# Editing a minibinder against a Bacteroidota single-stranded DNA-binding protein

A tryptophan on a strand of the target, a single-stranded DNA-binding protein from Bacteroidota, offers its broad indole ring to an 88-residue helical minibinder. All structures and shifts in binding described here are computed, and none has been checked by experiment.

Target sequence: MAGSVNKVILIGNLGKDPEIRVLENGTKLARFPIATSESYTDRTTNERKVITDWHNIVVWRGLADVIEKYVTKGQKIYIEGKLKTRSWQDESGATRYSTEVVADNMTMLSSRNENSANTPSNQPDFNTGNTPSKPKPMDSSVLSDDDDDDLPF

Starting binder: GPPSPAFSDKQWTLLFLENADSASDLFALLKDILKKAKRKKYIKLLKNYLKSKKNFKKLKKETLEYAAKNPYDVDKLADFIIKIIKAQ

The predicted pose of the binder on its target:
């Protein structure tokens, strides 16, 4: 019961079209940035200021299929997932770090180009329902020898 | 605009390796690597190796560590994979 919490919830707009990579067995991964913005009034200057943060989102399999088909730059999206940080050595030998949100749930929130605040969502892909989230398999304790029959051929 | 550039082949490989949570996922990625490196004859050996949960964990961990530490080279990565699966 007592343990860590790693949960991220974001609503933001895509900064560019998703990058897609697909393996031969159809396993798909999509990567895209979303922007969140926060505005406030600076108490010292009475000026309105906006802070924008960028978040790298990664989605798998069924969710990546929905992203590839229906989600493009500028669209507003709801994301649930968890943070993952990865390190590696680049070409010069320096250690690099990247943090992504690996999404396990998402919902498209806007029409294609967000033309009106009151416009109903008319995105053609929204009819795929709320099941496209394919949970990232976090189980590193791979099931018993019975899982050997899951190999693709 | 967004701060990060497009992913290189190394970054995509690392991302797939880290997120490969089943033998099926790992097999799909490593099979693709063996094919690109023209080492198709080892694909059946790879499949057999991954029937064991211990082998899955070992291969995933070691391949991820190798891929993270070394410049991307599909031939050398394939040879590294083959070395592990041949050692049984």
């Amino acid at each position: 019961m007592a343990g860590s919490v790693n949960k991220v919830i974001l609503i933001g707009n895509l900064g560019k079209d998703p990058e897609i990579r697909v393996l031969e067995n159809g396993t798909k991964l999509a990567r895209f940035p979303i922007a969140t913005s926060e505005s406030y009034t600076d108490r010292t200057t009475n000026e309105r200021k906006v802070i924008t943060d960028w978040h790298n989102i990664v989605v798998w399999r069924g969710l990546a299929d929905v992203i590839e088909k229906y989600v493009t730059k500028g669209q507003k999206i709801y994301i649930e997932g968890k943070l993952k940080t990865r390190s590696w050595q680049d070409e010069s030998g320096a250690t690099r770090y990247s943090t992504e949100v690996v999404a396990d749930n998402m919902t498209m929130l806007s029409s294609r180009n967000e033309n009106s605040a009151n416009t109903p969502s008319n995105q053609p892909d929204f009819n795929t329902g709320n099941t496209p989230s394919k949970p990232k398999p976090m189980d590193s304790s791979v099931l018993s020898d019975d899982d050997d029959d899951d190999l693709p051929f | 605009g967004p701060p990060s550039p497009a992913f290189s082949d190394k970054q995509w490989t690392l991302l797939f390796l880290e997120n490969a949570d089943s033998a099926s996922d790992l097999f799909a990625l490593l099979k693709d690597i063996l094919k690109k490196a023209k080492r198709k004859k080892y694909i059946k050996l790879l499949k057999n190796y991954l029937k064991s949960k211990k082998n899955f964990k070992k291969l995933k961990k070691e391949t991820l560590e190798y891929a993270a530490k070394n410049p991307y080279d599909v031939d050398k990565l394939a040879d590294f994979i083959i070395k592990i699966i041949k050692a049984q």

That tryptophan is Trp88. Binder helix 1 runs from it across the target's strands toward Trp60, helix 2 lies by target Leu23 and the adjoining loop, and helix 4 also reaches Trp88.

## Variant 1: W12Y and N19V

With W12Y and N19V, computed binding holds about level. In helix 1, Tyr12 keeps the tryptophan's contacts with target Glu19, Arg21 and Leu29 and adds a hydrogen bond to Glu19. Val19 meets target Trp60 as the asparagine did. The extra bond brings no evident advantage, and the start is retained.

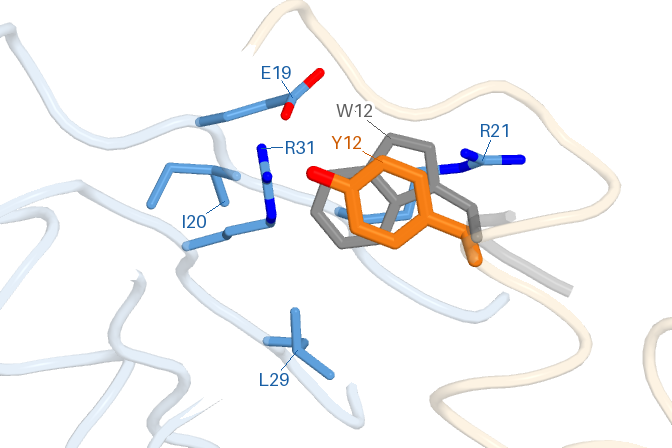
W12Y beside target Glu19, Arg21 and Leu29, with the old side chain gray, the new one orange and target residues blue. Only one of the repeated predictions is pictured each time, with dashes for its possible hydrogen bonds; the text follows the consensus of the predictions, so the two can differ.

## Variant 2: P2F and A6E

P2F with A6E ranks about the same as the start and is set aside. Pro2, in the binder's opening loop, rests against target Gly15, Lys16 and Trp54, whereas Phe2 only grazes Trp54. Binder Glu6 sits near the like-charged target Glu19, and the shifted pose takes binder Pro3 off Trp54. These loop contacts appear dispensable.

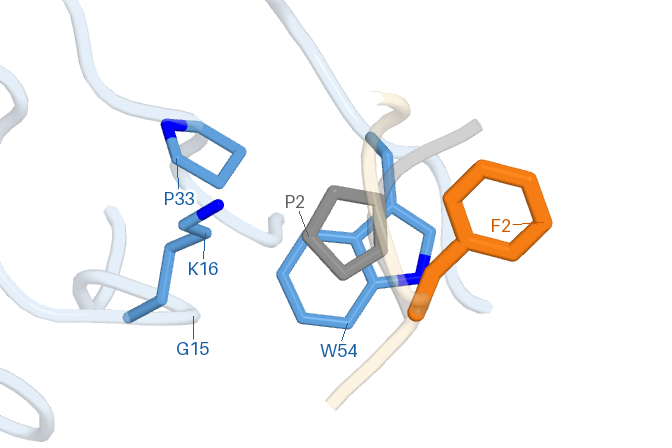
P2F near target Gly15, Lys16 and Trp54.

## Variant 3: K53H and A68I

K53H and A68I leave the ranking essentially unchanged, so neither helix 4 edit is kept. Position 53 has no lasting target contact either way. Although the pose moves, Ile68 preserves alanine's packing against target Trp88 and its backbone hydrogen bond with Gln89.

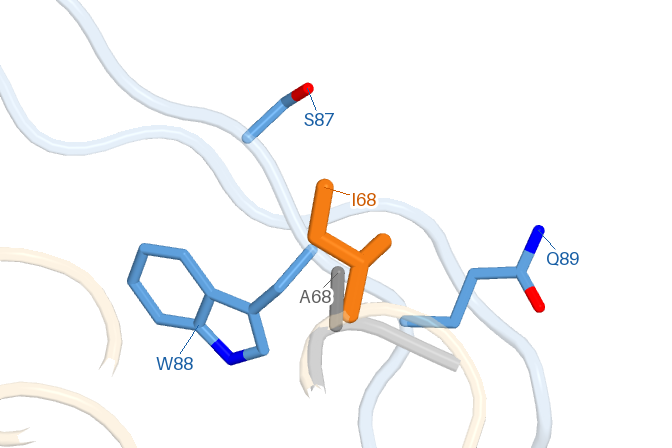
A68I by target Trp88 and Gln89, with the old binder overlaid on the new pose.

## Variant 4: F7Y and F16G

Computed binding goes down with F7Y and F16G, and the variant cannot be placed reliably. In the start, binder Phe7 touches target Arg31, while Phe16 lies among target Arg21, Leu23, Leu29 and Trp60. Glycine removes that ring and tends to loosen helices, making it a likelier cause than tyrosine's added hydroxyl.

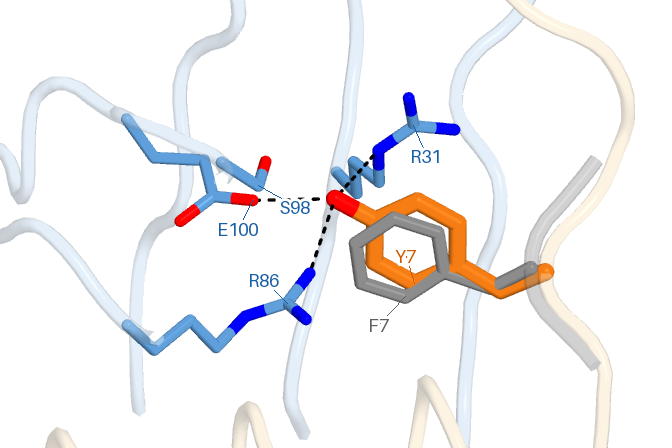
F7Y with target Arg31, Arg86 and Glu100.

## Variant 5: L14E and F56L

The L14E and F56L variant ranks worse than the start. Binder Leu14 lies against target Arg86 and Trp88, and Glu14 trades that packing for a salt bridge to Arg86. The pose shifts, making some new contacts but losing the hydrogen bonds from binder Lys10 and Ala68 to target Gln89. Nonpolar cover near Trp88 may matter more than the charge pair, though position 56, off the interface, could act through the fold.

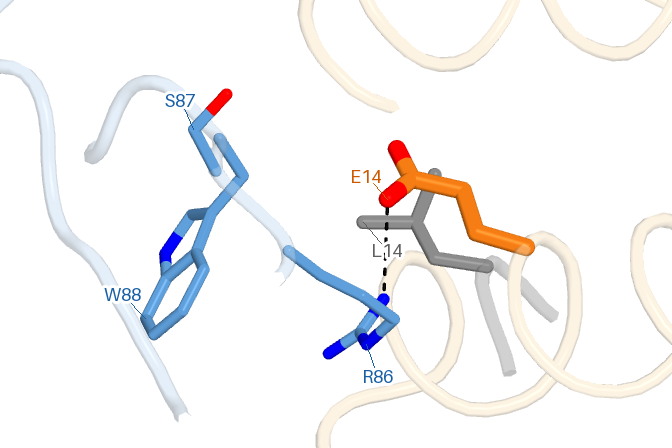
L14E beside target Arg86, Ser87 and Trp88.

## Variant 6: Q11L and S24Q

Q11L and S24Q make little difference to computed binding and are not carried forward. Binder Leu11 leans on target Trp88 as glutamine did, suggesting that either side chain supplies enough surface. In helix 2, Ser24 only brushes target Asn25, while Gln24 reaches the target's terminal Phe153.

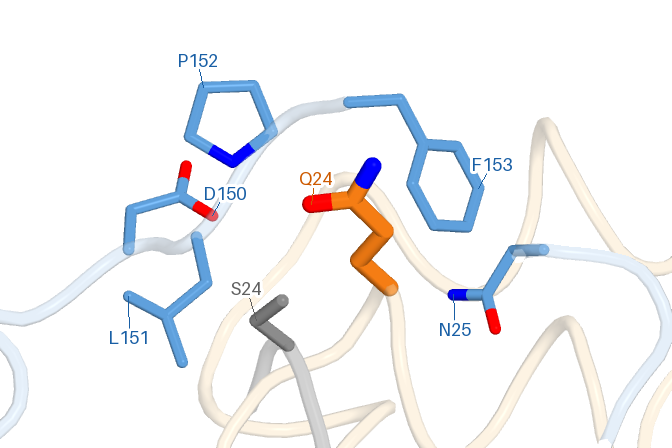
S24Q with target Asn25 and Phe153.

## Variant 7: G1M and F16R

G1M with F16R ranks far worse than the start, and no dependable pose emerges. Binder Gly1 has only a glancing contact with target Trp54, so suspicion falls on position 16. Arginine would put a charge where phenylalanine meets the target's nonpolar Leu23, Leu29 and Trp60.

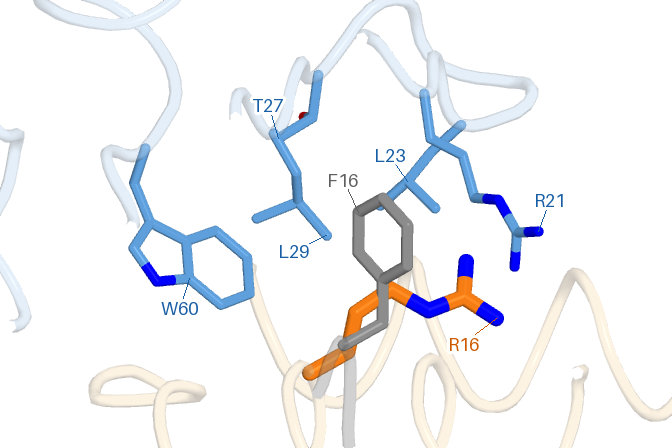
F16R among target Arg21, Leu23, Leu29 and Trp60.

## Variant 8: F7E and N19P

The ranking hardly moves with F7E and N19P, and the start remains the best design so far. In a shifted pose, binder position 7 leaves target Arg31 and hydrogen-bonds to Trp88, close to the like-charged Glu91. Binder Pro19 still touches target Trp60. Proline may be tolerated because it falls at the end of helix 1.

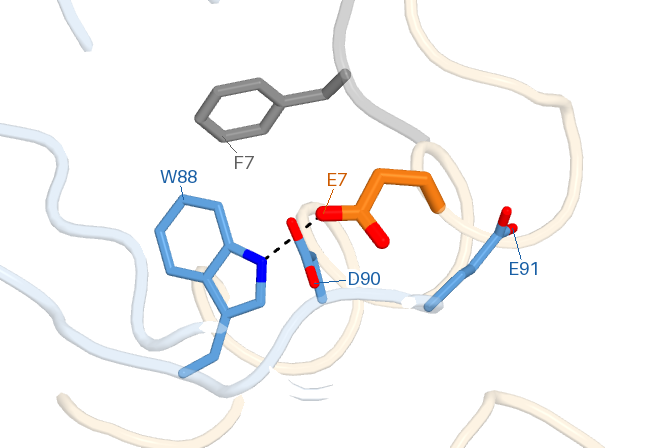
F7E near target Trp88 and Glu91, with the old binder overlaid on the new pose.

## Variant 9: L15F and N19D

L15F and N19D send computed binding down and leave the pose uncertain. Binder Leu15 fits against target Leu29, Val58 and Arg86, where a ring may be too bulky. Asp19 would also bring a charge beside target Trp60. Either could account for the loss.

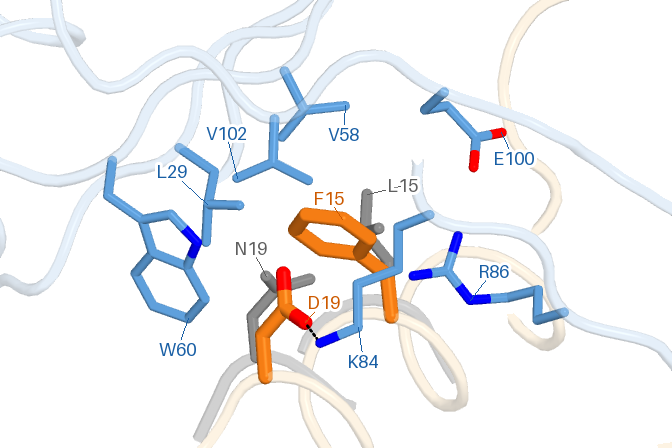
L15F and N19D with target Leu29, Val58, Trp60 and Arg86.

## Variant 10: A6H and A68W

Together, A6H and A68W rank worse than the start, with no trustworthy placement. Binder Ala6 merely skims target Lys16 and Glu19, but Ala68 sits backbone to backbone with target Gln89. Isoleucine is tolerated there, yet the larger indole might obstruct this close approach.

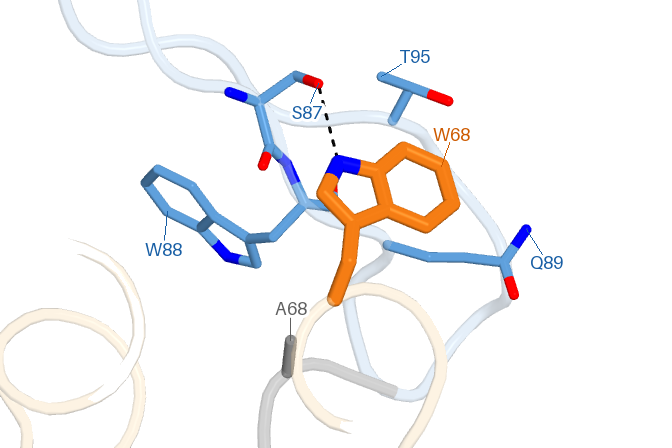
A68W beside target Trp88, Gln89 and Thr95.

## Variant 11: S8E and L29Y

Computed binding goes up with S8E and L29Y, making this the best design so far. Binder Ser8 has no regular partner, whereas Glu8 forms a salt bridge with target Arg31 despite the nearby Glu19. In helix 2, Tyr29 keeps leucine's contact with target Leu23.

The pose also adjusts: binder Phe7 moves from target Arg31 to Trp88, and binder Gln11 gains a hydrogen bond to target Arg86. The salt bridge is a plausible driver, though the pair does not isolate it.

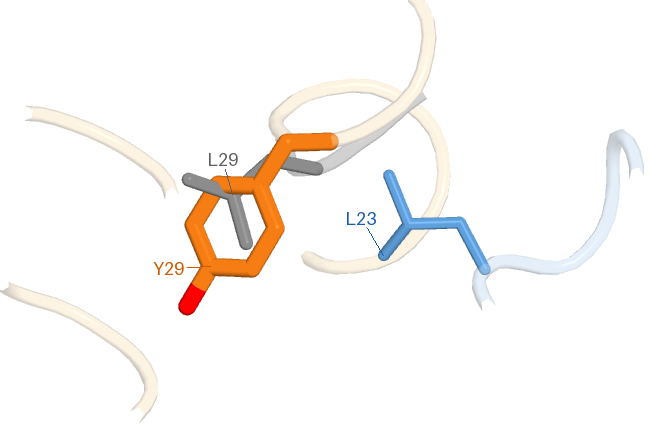
L29Y against target Leu23.

## Variant 12: L14N and L15W

Adding L14N and L15W to variant 11 gives a far worse rank and no reliable pose. Binder Leu14 covers target Arg86 and Trp88, and Leu15 meets target Leu29, Arg86 and Glu100. Asparagine offers less nonpolar surface, while tryptophan may crowd the helix away from the strands.

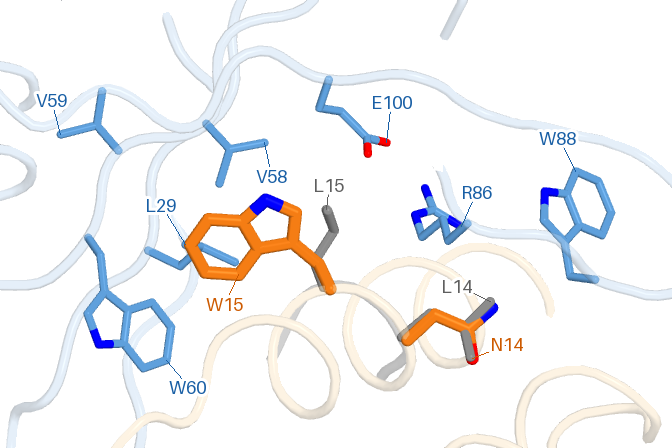
L14N and L15W near target Leu29, Arg86 and Trp88, with the variant overlaid on the earlier pose.

## Variant 13: D9E and N19F

D9E with N19F ranks better than variant 11, and both edits are kept. Binder Glu9 retains aspartate's salt bridge to target Arg21. Where Asn19 touches only target Trp60, Phe19 spreads across Leu29, Val58, Trp60 and Val102. Fuller cover of this hydrophobic patch probably helps. Nearby, binder Asp21 gains a salt bridge to target Arg61, and binder Ser24 and Asp25 gain hydrogen bonds to target Asn25.

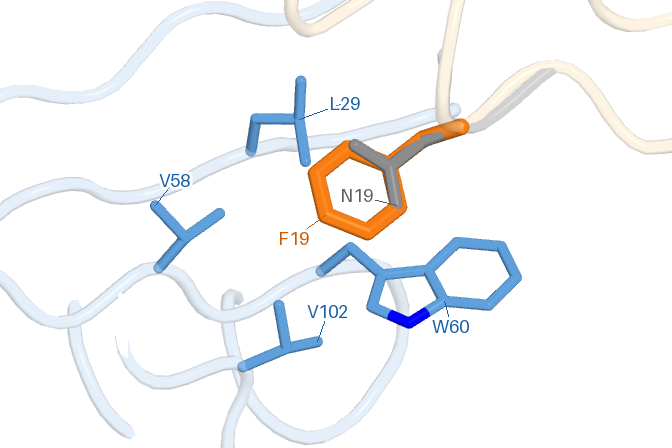
N19F among target Leu29, Val58, Trp60 and Val102, with the old binder overlaid on the new pose.

## Variant 14: Y29L and D32E

With Y29L and D32E, computed binding goes up from variant 13, and this becomes the best design so far. The restored binder Leu29 still rests on target Leu23. Binder Asp32 has no steady partner, but Glu32, longer by a methylene, hydrogen-bonds to the backbone of target Glu24. That reach may explain the gain, and the tyrosine appears unnecessary.

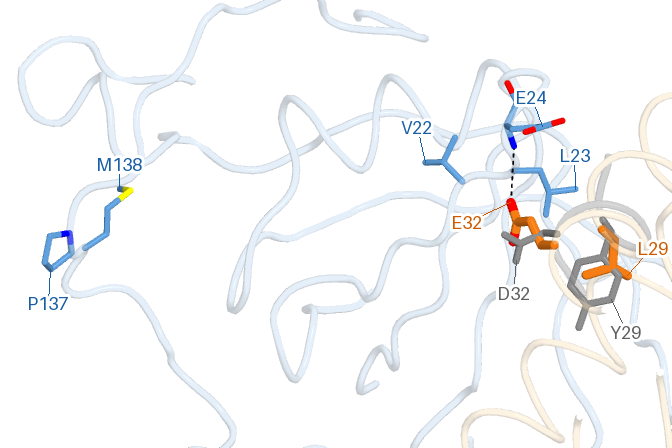
D32E and Y29L by target Val22, Leu23 and Glu24.

## Variant 15: L15Y and A68H

L15Y and A68H rank far worse than variant 14, leaving the pose unresolved. Before the edits, binder Leu15 contacts target Arg86, and Ala68 contacts target Trp88 and Gln89. Both positions receive polar rings that may fit poorly, and their effects cannot be separated.

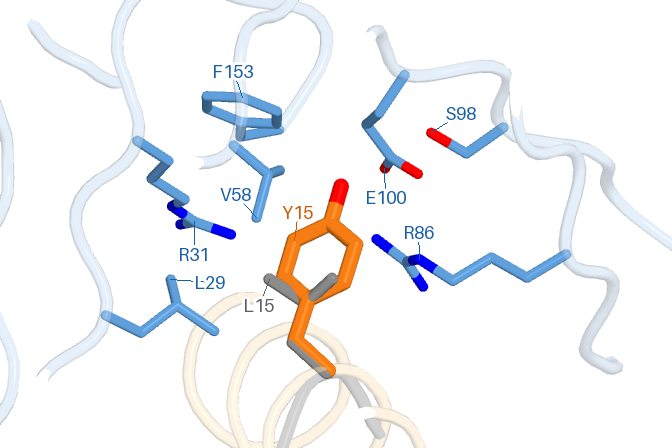
L15Y near target Leu29, Arg86 and Glu100, with the variant overlaid on the earlier pose.

## Variant 16: F16P and D21P

Computed binding goes down sharply with F16P and D21P, and no placement is convincing. The edits remove the binder's Phe16 ring from the patch around target Trp60, along with the loop carboxylate that pairs with target Arg61. Proline within helix 1 may also disrupt its backbone hydrogen bonds.

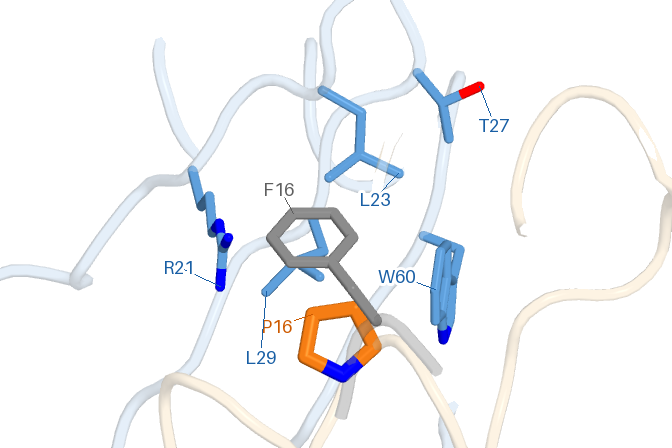
F16P with target Arg21, Leu23, Leu29 and Trp60.

## Variant 17: S4T and E8Y

S4T with E8Y ranks far worse than variant 14 and yields no credible pose. Binder Ser4 has no persistent target contact, while Tyr8 cannot keep the salt bridge to target Arg31. Since the start docks with serine at position 8, tyrosine's bulk may add to the cost of losing the charge.

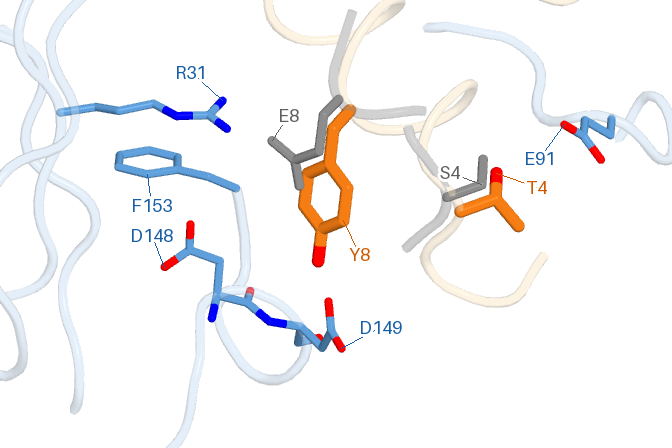
E8Y and S4T with target Arg31, Glu91 and Phe153, the variant overlaid on the earlier pose.

## Variant 18: E8S and A68E

E8S and A68E take computed binding far down from variant 14. Binder Ser8 gives up the bridge to target Arg31, and as the pose shifts, binder Phe7 and Gln11 lose their links to target Trp88 and Arg86, respectively. Glu68 keeps alanine's contacts. This reverses much of the rearrangement in variant 11 and points to position 8, although a penalty from Glu68 remains possible.

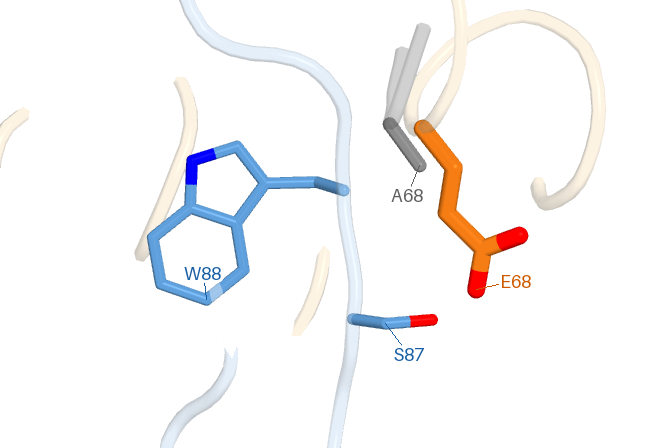
A68E beside target Ser87 and Trp88.

## The design with S8E, D9E, N19F and D32E

Variant 14 is the best overall and ranks far better than the start, with a confidently predicted interface.

Final binder: GPPSPAFEEKQWTLLFLEFADSASDLFALLKEILKKAKRKKYIKLLKNYLKSKKNFKKLKKETLEYAAKNPYDVDKLADFIIKIIKAQ

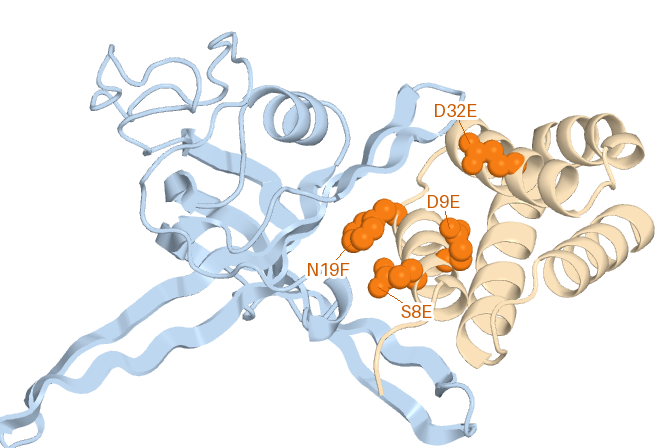
The final complex, with the target pale blue, the binder pale orange and side chains that differ from the start as orange spheres.

## What this target wants

The predictions favor a helix with a nonpolar face toward the target's strands. Binder Phe16 and Phe19 cover the patch around target Leu29 and Trp60, supported by an aromatic residue at binder position 12 and leucines at 14 and 15. Binder positions 7, 10, 11, 14 and 68 surround target Trp88, with alanine or isoleucine acceptable at 68.

At the rim, they favor acidic binder residues: Glu8 for target Arg31, an acid at 9 for Arg21, aspartates at 21 and 25 for Arg61, and Glu32 for the backbone of target Glu24.

They disfavor glycine, arginine or proline at binder position 16, polar residues at 14, aromatic rings at 15 or 68, and loss of Glu8. Because every edit is tested with a partner, these single-position preferences remain inferences.